Side-chain replacements in a minibinder against a Neptunomonas lipoprotein

The target is a lipoprotein from Neptunomonas, possibly a single domain of it, with this sequence: MKLLGPLLCCIWLTACTTHGVQNPNYTQVRSSLVVNDINNYGCAQPLISDIEYIIDTGVRVTETELHDHYSTTGCSVSGTLLDNGLVKDFTFDFGGLIYINDGTTIACGPSCCADPSFEYCTYEE

Its binding site consists mostly of loops, around residues 40–50, 71–75, 94 and 114–124, and mixes aromatic side chains with acidic ones such as E119 and E124.

The starting binder is an 84-residue helical design: QDNYYYFYYRLFYRHYERAREEGDEERARLWAEIGAAIAIILLINRELFREAIQQYREARESGFSLEALRELAERLQRQAAALQ

Co-folded model of the target and the binder:
């Protein structure tokens, strides 16, 4: 006769949690932004605080999510930021999309888009 | 493709919708007037459209006070009318 139930409970409980995964900490957007306006729309440079707002309140998106729910505008700026002291390049498209040269994309998602006074939003369900 | 201009159409529509959701009929009307005037300006002159967006951003610095929105709508409507 086998005794099964009690042992499975103990194994299950010991696999609880792993924490302390190093998260990127993108900070200190530098003031030297380069405007990319290939279509001559007259793209006005965003505030540094607009970009930092997306870094702080945005969501990381996959390529599929990006294609399904977001749009680019043809206006962007390029600059640098820090990730735990490491300098990285980024491009910010005015659709609320930050492409970091480490492969991360941060987007102004539903929460970030909630206030229309924050203009850099293209999220759609 | 002109995703840039559509981006601003959506922006003004988002402002209009937010005002309607809040039951603020005056703000909703002002945002509709602003969006319509800017659309007319865009059809006629892209440089003037760029200037209209700059005026929008100046009003944003006030937190979009009702006075700032009334002034923005009035100015843009006069500019659109003068072009027609």
């Amino acid at each position: 006769m086998k005794l099964l139930g009690p042992l499975l409970c103990c194994i299950w409980l010991t696999a609880c949690t792993t924490h302390g995964v190093q998260n990127p900490n993108y900070t200190q957007v530098r003031s030297s932004l380069v405007v990319n306006d290939i279509n001559n729309y007259g793209c006005a440079q965003p505030l540094i605080s607009d970009i930092e707002y997306i870094i702080d309140t945005g969501v990381r998106v996959t390529e599929t999510e990006l294609h399904d729910h977001y749009s680019t505008t043809g206006c962007s700026v390029s600059g640098t930021l820090l990730d735990n002291g490491l300098v990285k390049d980024f491009t910010f498209d005015f659709g609320g999309l930050i492409y970091i040269n480490d492969g991360t994309t941060i987007a102004c998602g539903p929460s970030c888009c909630a206030d229309p006074s924050f203009e850099y939003c293209t999220y759609e369900e | 493709q002109d995703n840039y201009y559509y981006f601003y159409y959506r922006l003004f529509y988002r402002h209009y919708e937010r005002a309607r959701e809040e039951g603020d009929e005056e703000r909703a009307r002002l945002w509709a007037e602003i969006g319509a005037a800017i659309a007319i300006i865009l059809l006629i002159n892209r440089e003037l459209f760029r200037e209209a967006i700059q005026q929008y951003r100046e009003a944003r610095e006030s937190g979009f006070s009702l006075e700032a929105l009334r002034e923005l709508a009035e100015r843009l409507q006069r500019q659109a009318a003068a072009l027609q």

It meets the target through its N-terminus and its first and third helices. All structures and outcomes here are computed, and none reflects a measured affinity. Each mutant is compared with the parent, meaning the best design so far, and all replacements are in the binder.

Replacing H15->N and R18->L in helix 1 is predicted to weaken binding greatly. N15 keeps the histidine's packing and backbone hydrogen bond with target P116. L18 packs against target A114 and P116 but cannot donate the arginine's hydrogen bond to the A114 backbone. The N-terminus also loses hydrogen bonds, and neither replacement can be blamed individually.

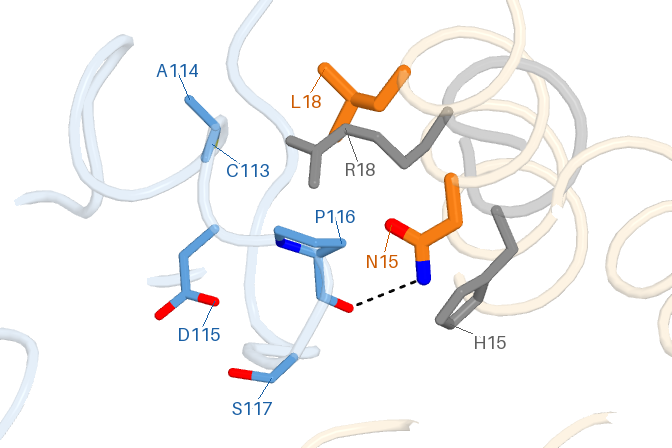
H15->N and R18->L near target A114 and P116, with old side chains gray, new ones orange and target residues blue. These views use one predicted model apiece and draw its polar contacts as dashes; the text goes by what most predictions agree on, which may be fewer bonds.

H15->L with R57->H may render the binder far less potent than the parent. The mutant has no reliable modelled pose, so its contacts are unknown. In the parent, R57 of helix 3 forms a salt bridge with target E119, which a shorter, mostly neutral histidine would struggle to maintain.

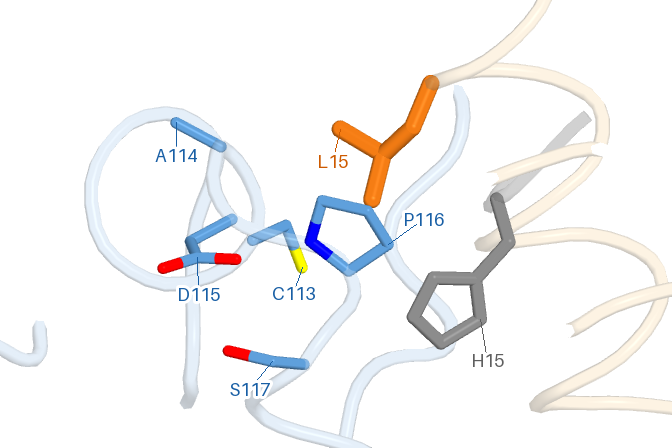
H15->L near target P116 and S117, with the mutant laid onto the parent's pose.

For F7->L with Y8->F, the predicted verdict is an improved binder. In helix 1, L7 retains packing against target T73 and F94 while giving up E119, Y120 and T122. F8 lacks the hydroxyl that bonded to target E119. These losses do not explain the gain, although smaller side chains may let the helices settle differently. The mutant becomes the parent.

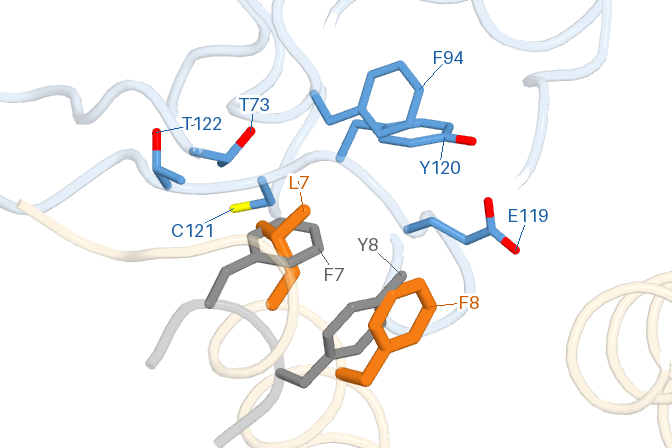
F7->L and Y8->F beside target T73, F94 and E119.

The expected effect of H15->F with R50->L is much weaker binding. F15 packs against target P116 and S117 without the histidine's backbone hydrogen bond, while L50 in helix 3 keeps contact with target G42 but loses A44. Binder Y56 and R57 also lose hydrogen bonds, suggesting a disturbance along helix 3 that could stem from either replacement.

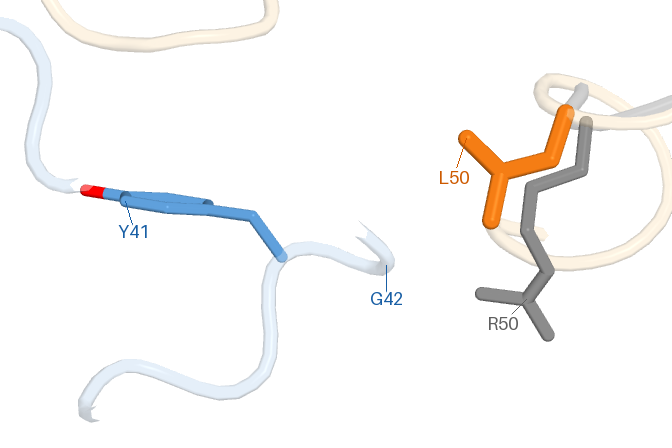
R50->L near target Y41 and G42, with the parent laid onto the mutant's pose.

R46->Y with R57->P is predicted to leave the binder far less potent. No dependable pose emerges. In the parent, R46 lies against target residues 40–42 and bonds to the N40 backbone. R57 now pairs with target E119, packs against L47 and hydrogen-bonds to Y120 and the Q45 backbone. Both arginines are removed, and proline may also distort helix 3.

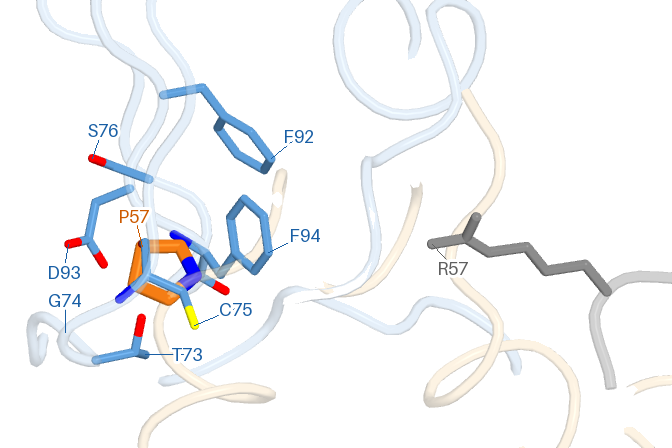
R57->P with target T73, C75 and F94, the mutant laid onto the parent's pose.

R60->K yields an impaired binder in the prediction. In the parent, this helix 3 arginine forms a salt bridge with target D50. Lysine keeps the packing against target S117 and adds a bond to its backbone, but loses the bridge. Positive charge alone appears insufficient, perhaps because arginine's reach and broad guanidinium group matter.

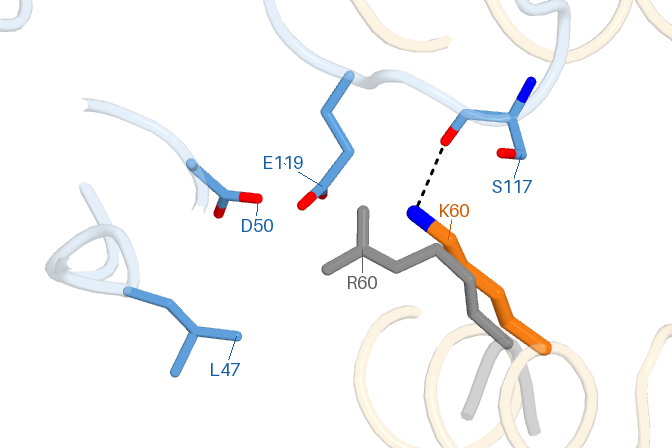
R60->K among target L47, D50, S117 and E119.

R46->P is computed to weaken binding. Proline makes no lasting contact with the target, forfeiting the hydrogen bond to the N40 backbone and the packing along N40, Y41 and G42. A long hydrogen-bond donor probably suits this loop better than a short, rigid ring.

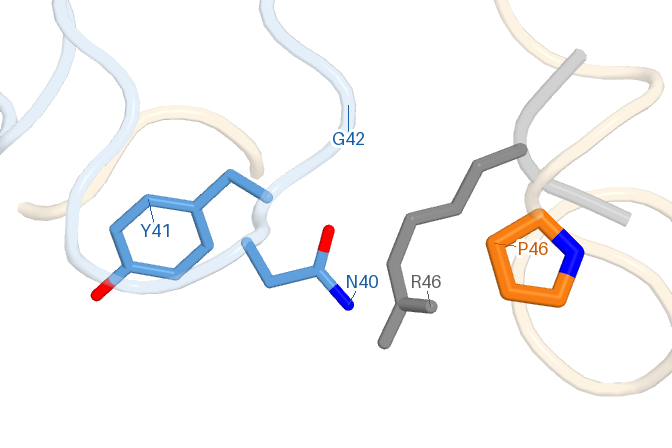
R46->P opposite target N40, Y41 and G42.

Q1->N is expected to leave the binder about as potent as the parent. The terminal glutamine only grazes target S71 and T72, and asparagine grazes T72, so shortening this amide probably sacrifices little. The parent is retained.

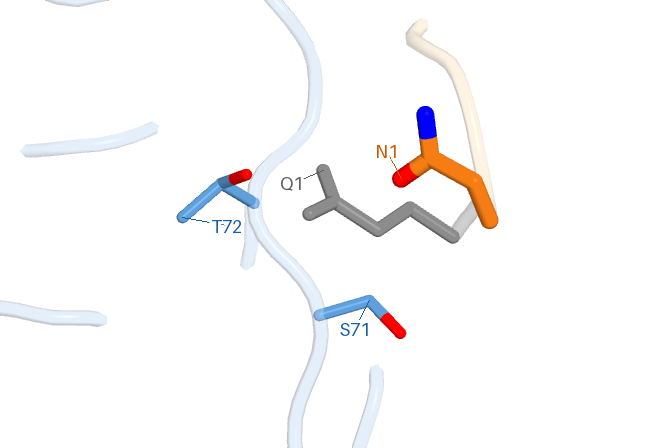
Q1->N near target S71 and T72.

For H15->L alone, the modelled verdict is an improved binder. Leucine gives up the hydrogen bond to the target P116 backbone but packs against both P116 and S117, where histidine packed only against S117. A medium aliphatic side chain plausibly suits the nonpolar proline ring. The result also points to R57->H as the likely liability in the earlier pairing. L15 is carried forward.

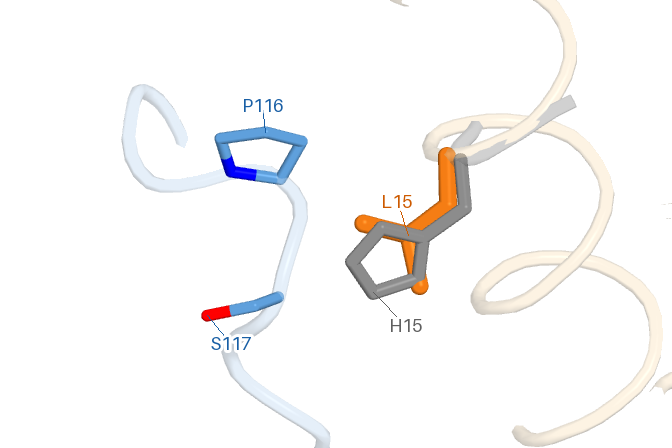
H15->L against target P116 and S117.

N45->D with R57->H is predicted to weaken binding severely. Again, no pose can be assigned with confidence. Binder N45 sits in a loop without stable target contacts, so loss of the R57 network around target E119 is the likelier cause, although the added negative charge may contribute.

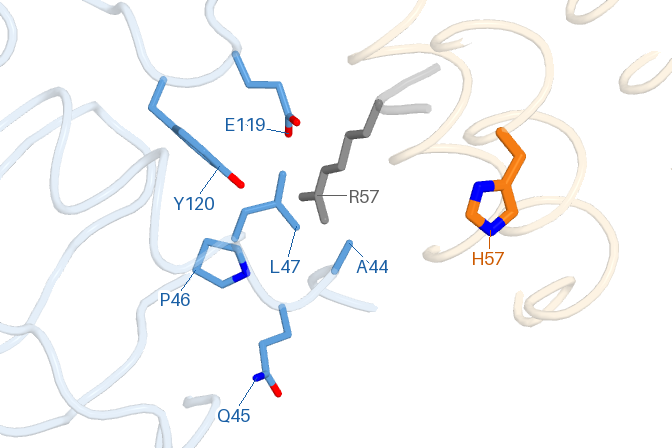
R57->H near target Q45, L47, E119 and Y120, with the mutant laid onto the parent's pose.

N3->Q may leave predicted potency essentially unchanged. In the N-terminal loop, asparagine bonds to the target T72 backbone and packs against T73, whereas the longer glutamine only brushes Y41 and T73. Those contacts seem dispensable, and the parent stands.

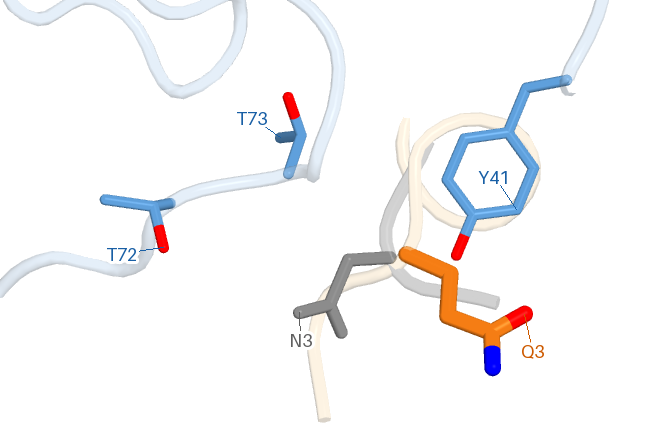
N3->Q near target Y41, T72 and T73.

The A36->E and I38->F mutant is predicted to be an improved binder. Both positions lie in helix 2, and neither engages the target steadily before or after. Elsewhere, binder R46 gains a hydrogen bond to target N40 and the N-terminal contacts shift. An indirect effect through the binder's fold is possible, but the contacts do not establish a cause. Both replacements enter the parent.

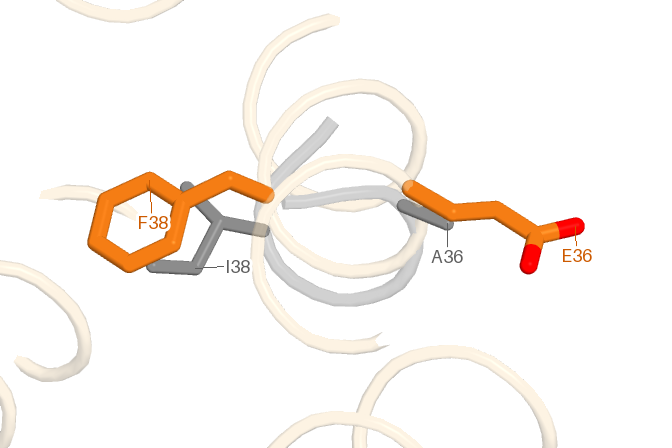
A36->E and I38->F, with no target residue close enough to be drawn.

The computed effect of R57->M is weaker binding. Methionine preserves packing against target L47 but loses the E119 salt bridge and the hydrogen bonds to Q45 and Y120. Binder R60 picks up a bridge to E119, apparently without fully compensating. This single replacement supports a role for the charged tip of R57 beyond filling space.

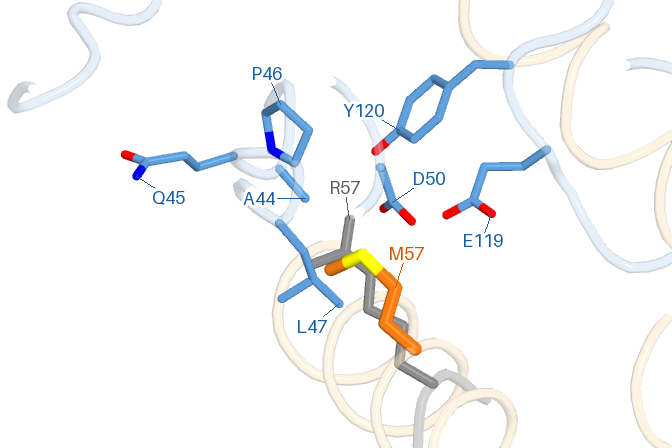
R57->M among target Q45, L47, E119 and Y120.

L7->I is expected to give a binder about as potent as the parent. Packing moves from target T73 and F94 to Y120, suggesting that this partly aromatic patch accepts either aliphatic shape. L7 stays.

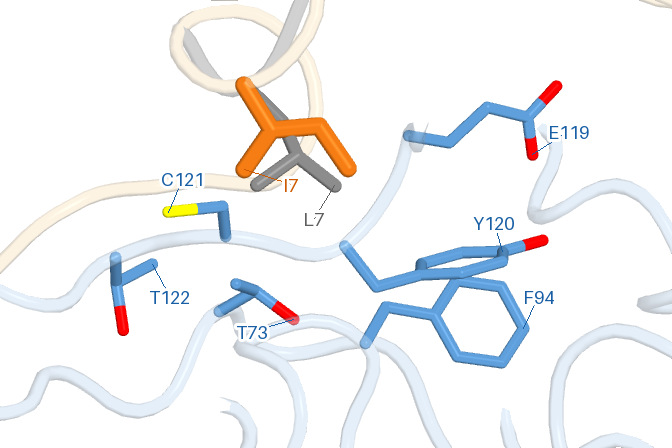
L7->I near target T73, F94 and Y120.

For R18->H, the predicted verdict is an equivalent binder. Histidine still packs against target P116 but drops the hydrogen bond to the A114 backbone. That bond therefore seems unnecessary here, and its loss alone is unlikely to explain the earlier H15->N and R18->L result. R18 is kept.

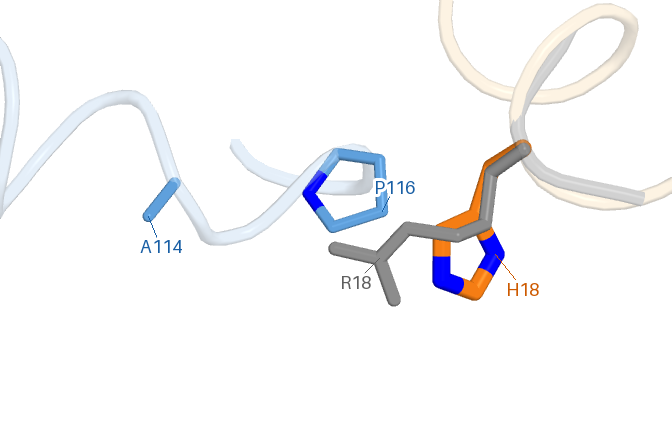
R18->H beside target A114 and P116.

D2->N with L48->A leaves modelled binding much as it is. N2 packs against target S71 just as aspartate does, so the charge seems unimportant. Position 48 in helix 3 has no persistent target contact with either side chain. Neither replacement is adopted.

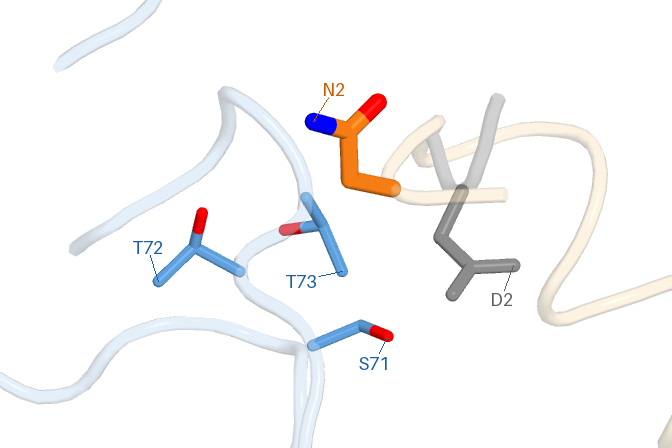
D2->N near target S71, T72 and T73.

L11->D is predicted to render the binder far less potent. In helix 1, leucine packs against target S117 and E119, whereas aspartate only skims P116, F118 and E119. The binder also loses the salt bridge from R10 to target E124 and the bond from R14 to the F118 backbone. Lost packing and a negative charge beside E119 probably both contribute.

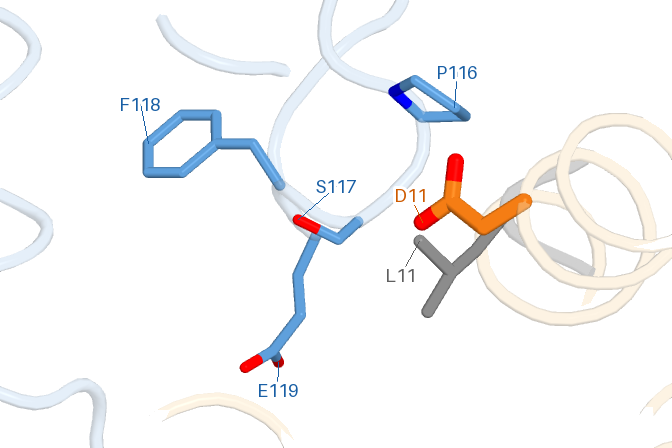
L11->D near target P116, S117, F118 and E119.

The best design carries F7->L, Y8->F, H15->L, A36->E and I38->F. It has a confidently modelled interface and is predicted to bind far better than the starting binder: QDNYYYLFYRLFYRLYERAREEGDEERARLWAEIGEAFAIILLINRELFREAIQQYREARESGFSLEALRELAERLQRQAAALQ

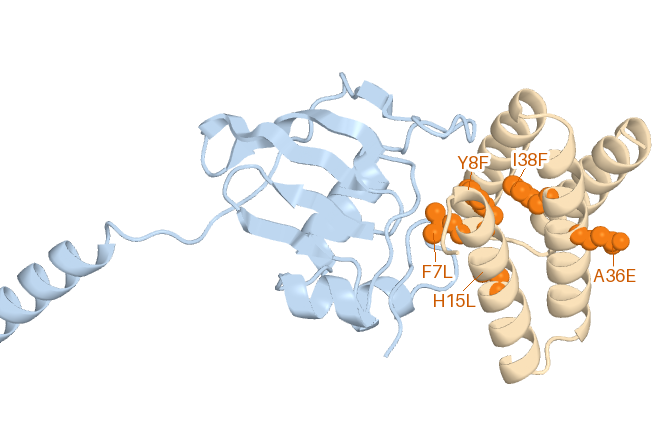
The final complex, with the target pale blue, the binder pale orange and side chains that differ from the start as orange spheres.

For this target, the predictions favor a nonpolar face on helix 1 and arginines on helix 3. Binder position 7 takes leucine or isoleucine near target F94 and Y120, while L11 and L15 cover the loop from P116 to E119. Binder R57 engages target E119 and its neighbors, R60 pairs with D50, and R46 bonds to N40. Binder Y4 and Y5 against target Y41, and R10 against E124, also contribute modelled contacts but are untested. Positions 1–3 and 18 tolerate some polar alternatives, and E36 with F38 is favored as a pair for unclear reasons.

The predictions disfavor aspartate at binder position 11, proline at 46, lysine at 60 and loss of arginine at 57. Asparagine or phenylalanine at 15 and leucine at 18 or 50 warrant caution, although each appears only alongside another replacement.